# A nanobody against pyocin activator protein PrtN

A helical phenylalanine, with a tyrosine and a tryptophan on the following turns, marked the site where a nanobody was modelled on pyocin activator protein PrtN from Alteromonadales. All structures and binding effects here were computed, and no nanobody was made or assayed.

Target sequence: MSNRIKNQVSTTLQSLKEEFNETLFVRLDRISERYLGMKTATAKRRAGECALPFPVSRLNDSQKSPYVVQLTVLADYIDNRFRADYDEWKKAQYAN

Starting nanobody: QVQLQESGGGLVQAGGSLRLSCAASGTIFSDYVMGWYRQAPGKERELVAGIIFTGNALYADSVKSRFTISRDNAKNTVYLQMNSLKPEDTAVYYCAARRFGDKSVRYWGQGTQVTVSS

A model of the two together, with the target as the first chain:
């Protein structure tokens, strides 16, 4: 059985591991502006409404516990969003 | 304000190679999705390659396996290595930057001419 190189997923996940010091989870408030384009308060509200594009959890039952997202889940979201956006950009040919 | 400056264009024989560079000034480069577009005479500008800040890259089918986009966030520079060039690759090549999730390009470079002769 040969191994496949999953460069797209591996590259993004490796970059996130470097940014977040090899953690398995990252706090939603650390990634909401760059990766979701929303302020932390908005992301927190949407997390409580289950209205984010990926699953999040609180690591304990406290309402003060921050929401977190698994780094692999975040990496997959980023790559899938990039591919979808790229495909849309191919359709919009520009003369600007 | 961000300014993008392309370099590395020129005249090359078919089968040859060129490496384009796009240096960004003025702002944090690492938050942007970078891309290369090209526009041949009489044609609309088309997307050639894109690369997100994590290094993941996507390509137009017409250049896949021949062109490689890369980025150096520390130098605020994106590159396009173009191998096995064909006359149909002749165009003005533009560097472009957009934020992740944005529908439109926020900054364009001035363009660099690539001419591939037979």
């Amino acid at each position: 059985m040969s191994n496949r190189i999953k460069n797209q997923v591996s590259t993004t996940l490796q970059s996130l591991k470097e940014e977040f010091n090899e953690t398995l989870f990252v706090r939603l408030d650390r990634i909401s502006e760059r990766y979701l384009g929303m302020k932390t308060a908005t992301a927190k509200r949407r997390a409580g409404e289950c209205a984010l594009p990926f699953p999040v959890s609180r690591l304990n039952d406290s309402q003060k516990s921050p929401y977190v997202v698994q780094l692999t889940v975040l990496a997959d979201y980023i790559d899938n969003r990039f591919r979808a956006d790229y495909d849309e950009w191919k359709k919009a040919q520009y003369a600007n | 304000q961000v300014q993008l400056q392309e370099s590395g264009g020129g005249l090359v024989q078919a089968g040859g190679s060129l490496r384009l560079s796009c240096a960004a000034s003025g702002t944090i480069f690492s938050d942007y999705v970078m891309g290369w577009y090209r526009q041949a005479p009489g044609k609309e500008r088309e997307l050639v390659a894109g690369i997100i800040f994590t290094g993941n890259a996507l390509y137009a089918d017409s250049v896949k396996s021949r062109f490689t986009i890369s980025r150096d966030n520390a130098k605020n520079t994106v590159y396009l290595q173009m191998n096995s060039l064909k006359p149909e690759d002749t165009a003005v090549y533009y560097c472009a930057a957009r934020r992740f999730g944005d529908k439109s390009v926020r900054y364009w470079g001035q363009g660099t001419q690539v001419t591939v002769s037979s």

Numbering runs sequentially along each chain, without an antibody scheme. Each variant was built on and compared with the best design so far, called the reference. All substitutions were in the nanobody.

## I52L and F100L

Ile52 in CDR2 rested on target Phe82, and Phe100 in CDR3 on target Ile78, Arg81 and Phe82. The variant came out behind in the prediction. Leu52 gained Ile78 while Leu100 lost it, so a smaller side chain at 100 may have filled that surface less well.

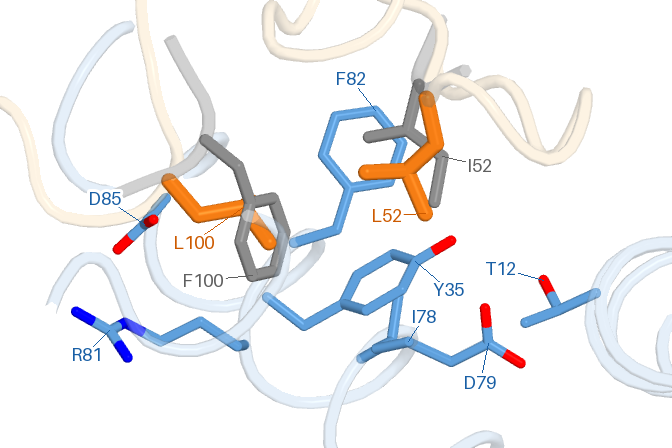
I52L and F100L near Ile78, Arg81 and Phe82, with old side chains gray, new ones orange and target residues blue. Dashes in these pictures mark polar contacts in a single prediction; the discussion ignores those that don't recur across predictions.

## G50D and R98K

Gly50 in CDR2 grazed target Phe82 and Tyr86, while Arg98 in CDR3 lay against target Trp89. The predicted effect was strongly negative, with no reliable binding pose. Burying a carboxylate beside aromatic rings was a plausible cause.

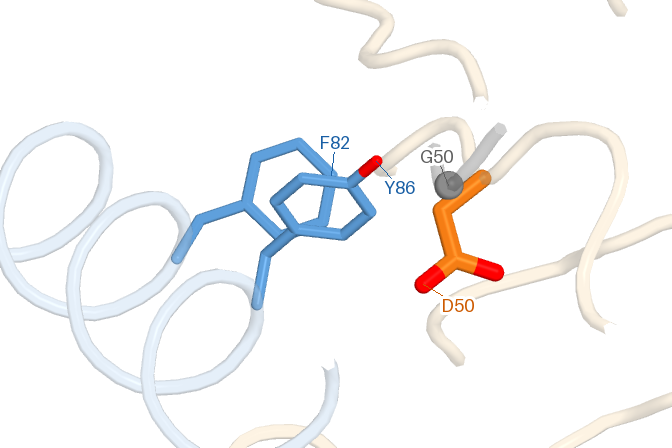
G50D beside target Phe82 and Tyr86.

## S30T and Y59R

Ser30 in CDR1 only brushed target Arg34, as Tyr59 in CDR2 did target Tyr86. This pair was expected to enhance affinity and became the reference. Both new residues remained marginal and nanobody Val33 lost target Phe82, so the contacts did not explain the gain.

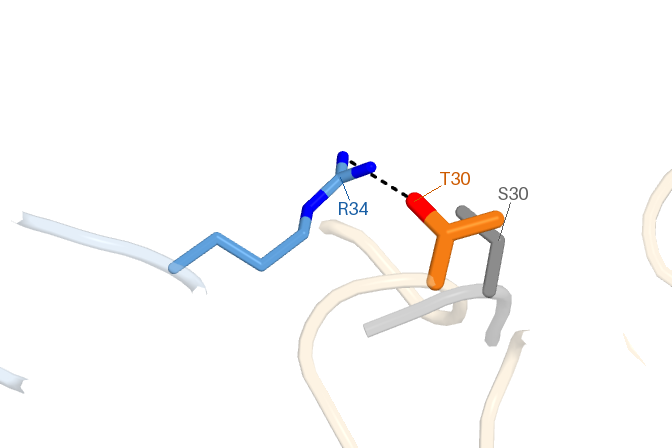
S30T beside target Arg34.

## L58F and F100I

Leu58 in CDR2 nestled against target Phe82, Arg83 and Tyr86, and Phe100 now also reached target Tyr35. The variant fell far behind in the prediction and had no dependable pose. Crowding at 58 or losing the ring at 100 could have been responsible.

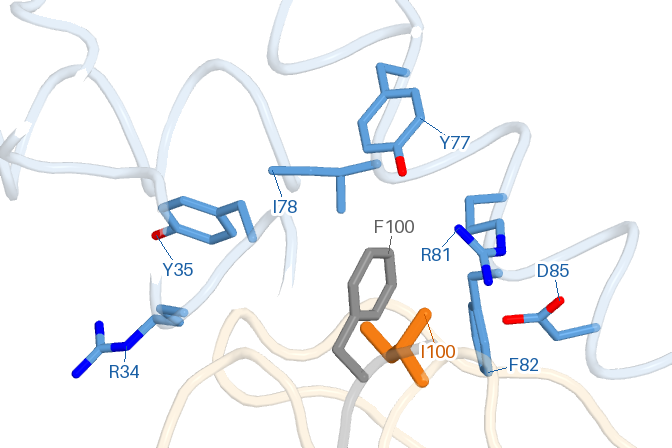
F100I overlaid on the earlier pose, near target Tyr35, Ile78, Arg81 and Phe82.

## G101I and K103T

In CDR3, Gly101 made a backbone hydrogen bond with target Arg81, and Lys103 skimmed target Trp89. The predicted effect was negative. Ile101 kept the bond and added target Tyr35 and Gly37, but Thr103 had no lasting contact and Phe100 left target Phe82. Those losses may have outweighed the new packing.

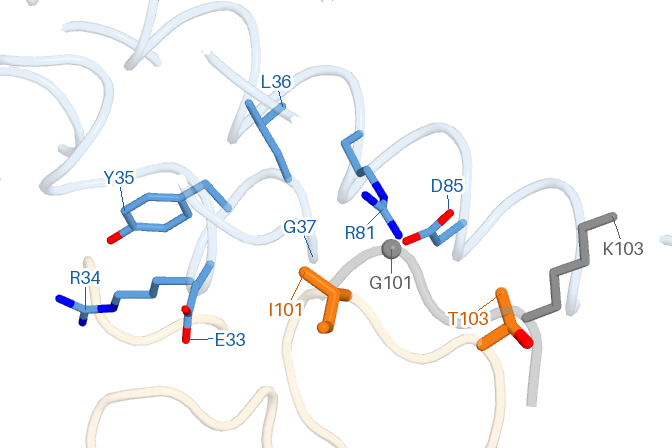
G101I and K103T with target Tyr35, Gly37 and Arg81.

## D31S and L58F

Asp31 in CDR1 formed a salt bridge with target Arg34, and Leu58 sat against target Phe82, Arg83 and Tyr86. The substitutions were expected to reduce affinity sharply, and no credible pose emerged. Serine removed the charge pairing, though this second collapse with L58F also cast suspicion on the bulkier ring.

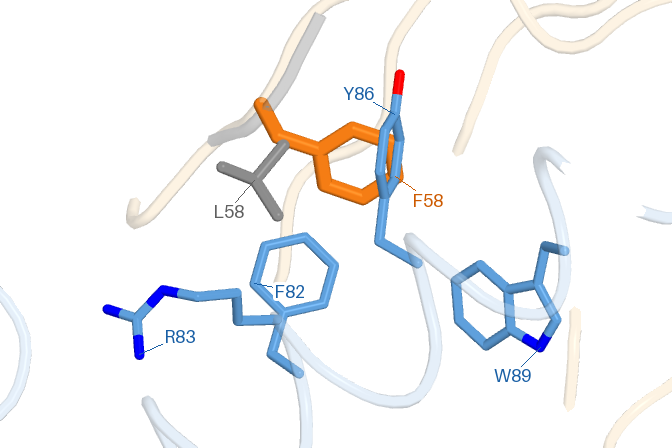
L58F overlaid on the earlier pose, near target Phe82, Arg83 and Tyr86.

## G101I and R106I

Gly101 bonded to target Arg81 through the backbone, whereas Arg106 in CDR3 had no persistent partner. The prediction put this variant ahead, making it the reference. Ile101 lay on target Tyr35 and Gly37, and Ile106 made no stable contact. Phe100 again left target Phe82 but took over the Arg81 bond, while Thr30 gained a backbone bond to target Arg34. Since G101I had lost with another partner, its value seemed to depend on context.

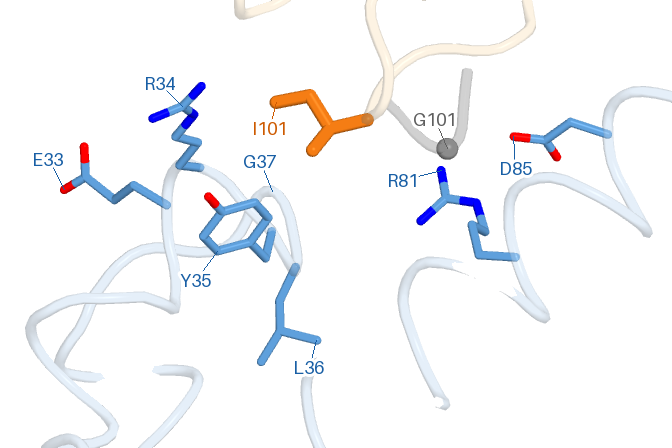
G101I near target Tyr35, Gly37 and Arg81.

## V33P and I101L

Val33 in CDR1 touched target Phe82 and Trp89, and Ile101 covered target Tyr35 and Gly37. The predicted effect was heavily negative, leaving the pose uncertain. Proline may have distorted CDR1, or leucine's different branching may have unsettled CDR3.

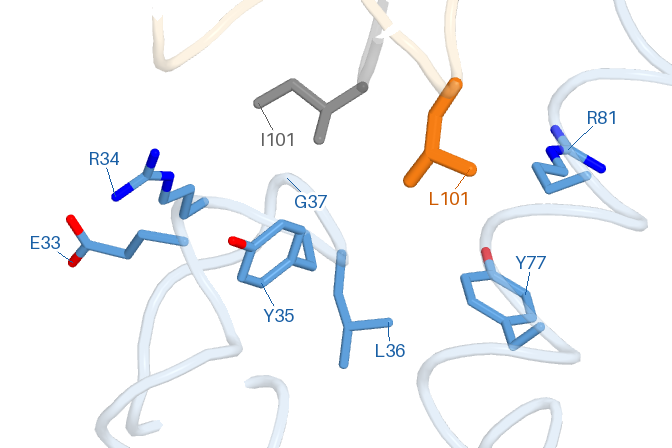
I101L near target Tyr35 and Gly37.

## F53Y and R98K

Phe53 in CDR2 leaned on target Tyr35, and Arg98 on target Trp89. The pair was expected to reduce affinity. Tyr53 hydrogen-bonded to target Glu19 and Tyr35, and Lys98 kept Trp89, but nanobody Lys103 lost a salt bridge to target Glu88. The new bonds perhaps did not repay that loss. The surviving pose suggested that G50D had driven the earlier collapse with R98K.

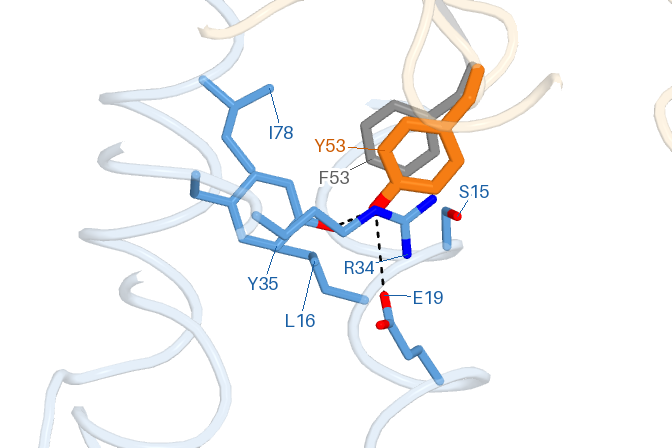
F53Y among target Glu19, Arg34 and Tyr35.

## R98Y and F100Y

Arg98 contacted target Trp89, while Phe100 lay against target Tyr35, Ile78 and Arg81. The variant trailed the reference in the prediction. Tyr98 retained Trp89, and Tyr100 bonded to the Ile78 backbone but gave up Tyr35. Thr30 also lost a hydrogen bond to target Arg34, so the added hydroxyl may have been a poor trade.

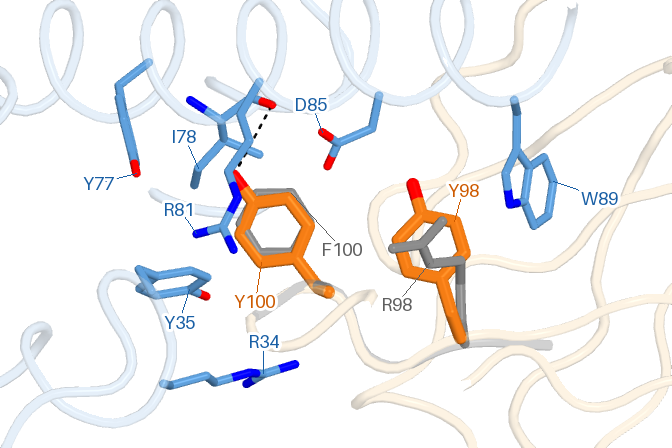
R98Y and F100Y with target Tyr35, Ile78, Arg81 and Trp89.

## T54A and I101L

Thr54 in CDR2 hydrogen-bonded to target Thr12 and touched Ser15, while Ile101 met target Tyr35 and Gly37. A large drop in affinity was predicted, without a trustworthy pose. Alanine could not make the side-chain bond, but I101L had now featured in two collapses, so either could have been at fault.

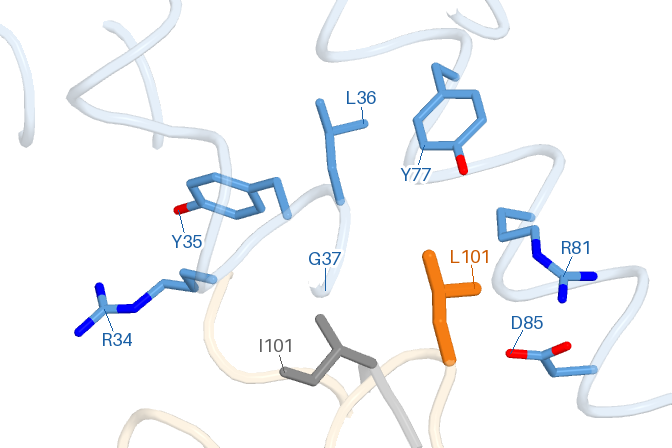
I101L beside target Tyr35, Gly37 and Arg81.

## F53L and L58A

Phe53 rested on target Tyr35, and Leu58 on target Phe82, Arg83 and Tyr86. This variant came out far behind in the prediction, with no settled placement. Shrinking both side chains probably removed too much nonpolar contact from CDR2.

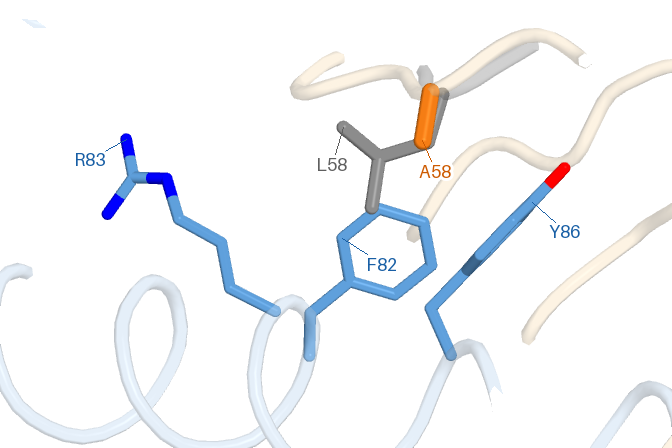
L58A near target Phe82, Arg83 and Tyr86.

## F100W and K103T

Phe100 contacted target Tyr35, Ile78 and Arg81, and Lys103 formed salt bridges with target Asp85 and Glu88. The predicted effect was positive, and the variant became the reference. Trp100 kept those contacts, recovered target Phe82 and hydrogen-bonded to the Tyr35 backbone. Thr103 settled on target Trp89, while Ile101 let go of Tyr35. The indole, with its broad face and NH donor, was the likelier contributor, although it was not tried alone.

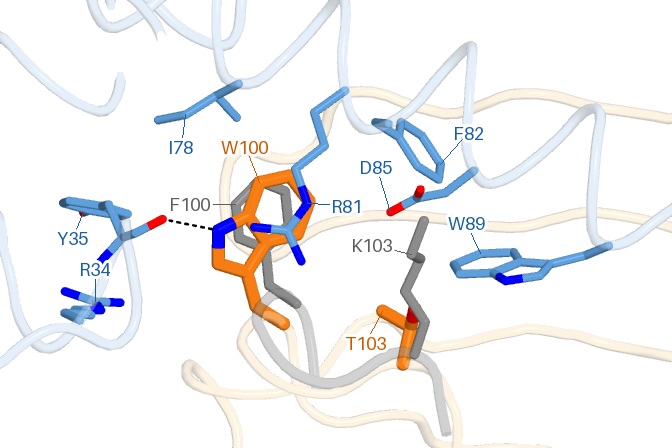
F100W and K103T with target Tyr35, Ile78, Arg81, Phe82 and Trp89.

## I52L and L58F

Ile52 and Leu58 both touched target Phe82, with Leu58 extending to Arg83 and Tyr86. Affinity was expected to fall steeply, and the pose was unreliable. I52L had previously preserved a pose, whereas L58F never had, pointing to limited room at 58.

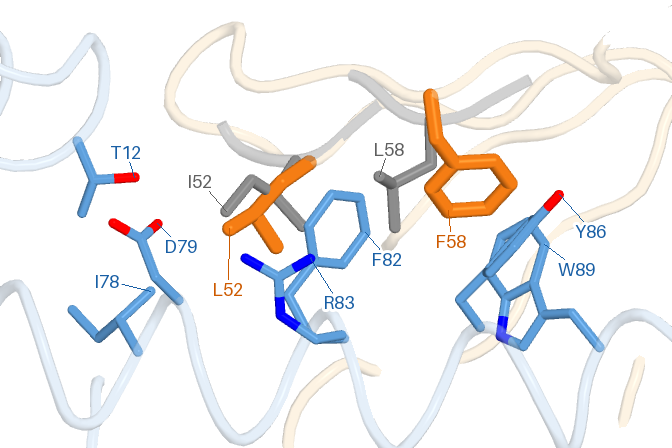
I52L and L58F around target Phe82, Arg83 and Tyr86.

## I52V and R98I

Ile52 lay on target Phe82, and Arg98 on target Trp89. The predicted effect was severely negative, with no convincing complex. Both replacements were shorter and may have failed to reach their aromatic partners.

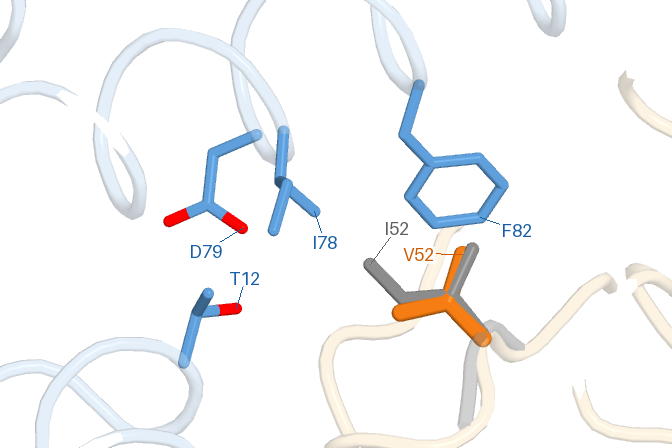
I52V overlaid on the earlier pose, near target Ile78 and Phe82.

## L58N and R98Y

Leu58 fitted against target Phe82, Arg83 and Tyr86, while Arg98 met target Trp89. The prediction placed this pair far behind and gave no firm pose. Tyr98 had been compatible with a pose before, so the polar amide at 58 was the stronger suspect.

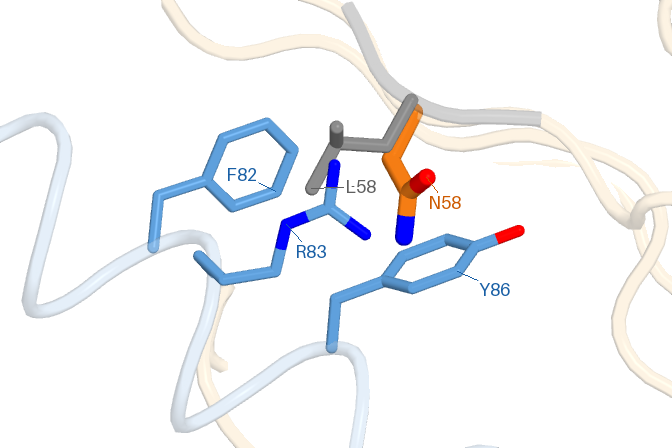
L58N overlaid on the earlier pose, near target Phe82, Arg83 and Tyr86.

## D31Y and G50M

Asp31 paired with target Arg34, and Gly50 made only glancing contact with target Phe82 and Tyr86. These substitutions were expected to reduce affinity. Tyr31 hydrogen-bonded to Arg34, and Met50 spread across target Phe82, Tyr86 and Trp89. The salt bridge and Thr30's bonds to Arg34 disappeared, however, which may have cost more than the packing supplied.

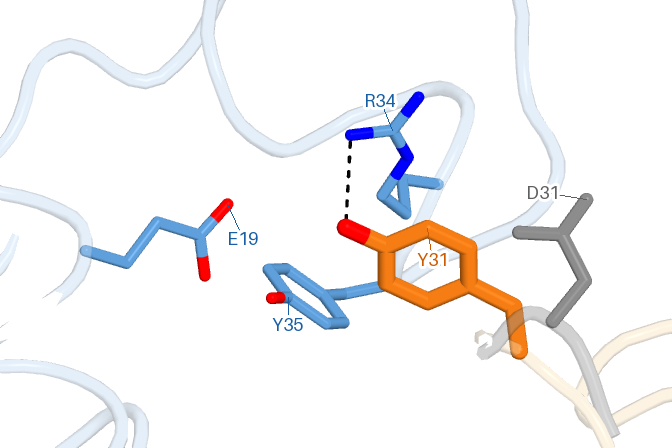
D31Y near target Arg34 and Tyr35.

## G50D and F53N

Gly50 sat at the edge of target Phe82 and Tyr86, and Phe53 covered target Tyr35 and Ile78. The predicted effect was strongly negative, and no pose was secure. Both substitutions put polar groups against largely nonpolar surfaces, a likely mismatch.

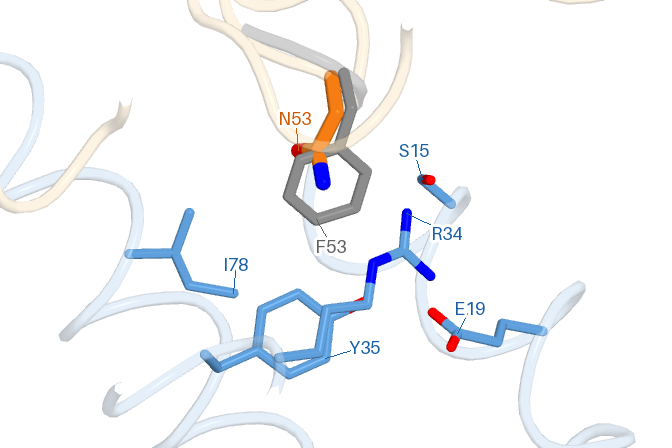
F53N overlaid on the earlier pose, near target Tyr35 and Ile78.

## The resulting design

The best design was the F100W and K103T variant, which also carried S30T, Y59R, G101I and R106I. It came out far ahead of the start in the prediction, with a confidently modelled interface.

Final nanobody: QVQLQESGGGLVQAGGSLRLSCAASGTIFTDYVMGWYRQAPGKERELVAGIIFTGNALRADSVKSRFTISRDNAKNTVYLQMNSLKPEDTAVYYCAARRWIDTSVIYWGQGTQVTVSS

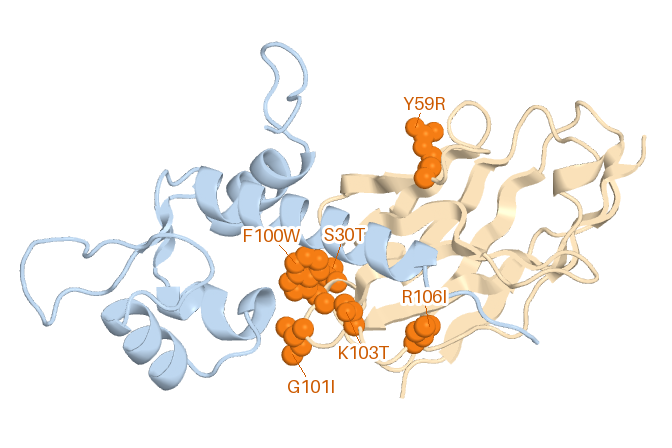
The final complex, with the target pale blue, the nanobody pale orange and side chains that differ from the start as orange spheres.

## What the predictions favored

The predictions favored nonpolar coverage of target Phe82, Tyr86 and Trp89, supplied by nanobody Val33, Leu47, Ile52 and Leu58, with a long side chain such as Arg98 along Trp89. Toward target Tyr35 and Ile78, they favored the aromatic Phe53 and Trp100, the latter also donating a hydrogen bond. Ile101 and Thr103 helped only in certain pairings.

Around this core, the preferred polar contacts were nanobody Thr30 and Asp31 with target Arg34, Thr54 with target Thr12, and Asn56 with target Asp79.

Larger, smaller or polar replacements for Leu58, aspartate at 50 and leucine at 101 all accompanied large predicted losses and looked best avoided. Added contacts did not ensure a predicted gain, particularly when Arg34 bonds were lost. Because substitutions always came in pairs, each single-position preference remained an inference.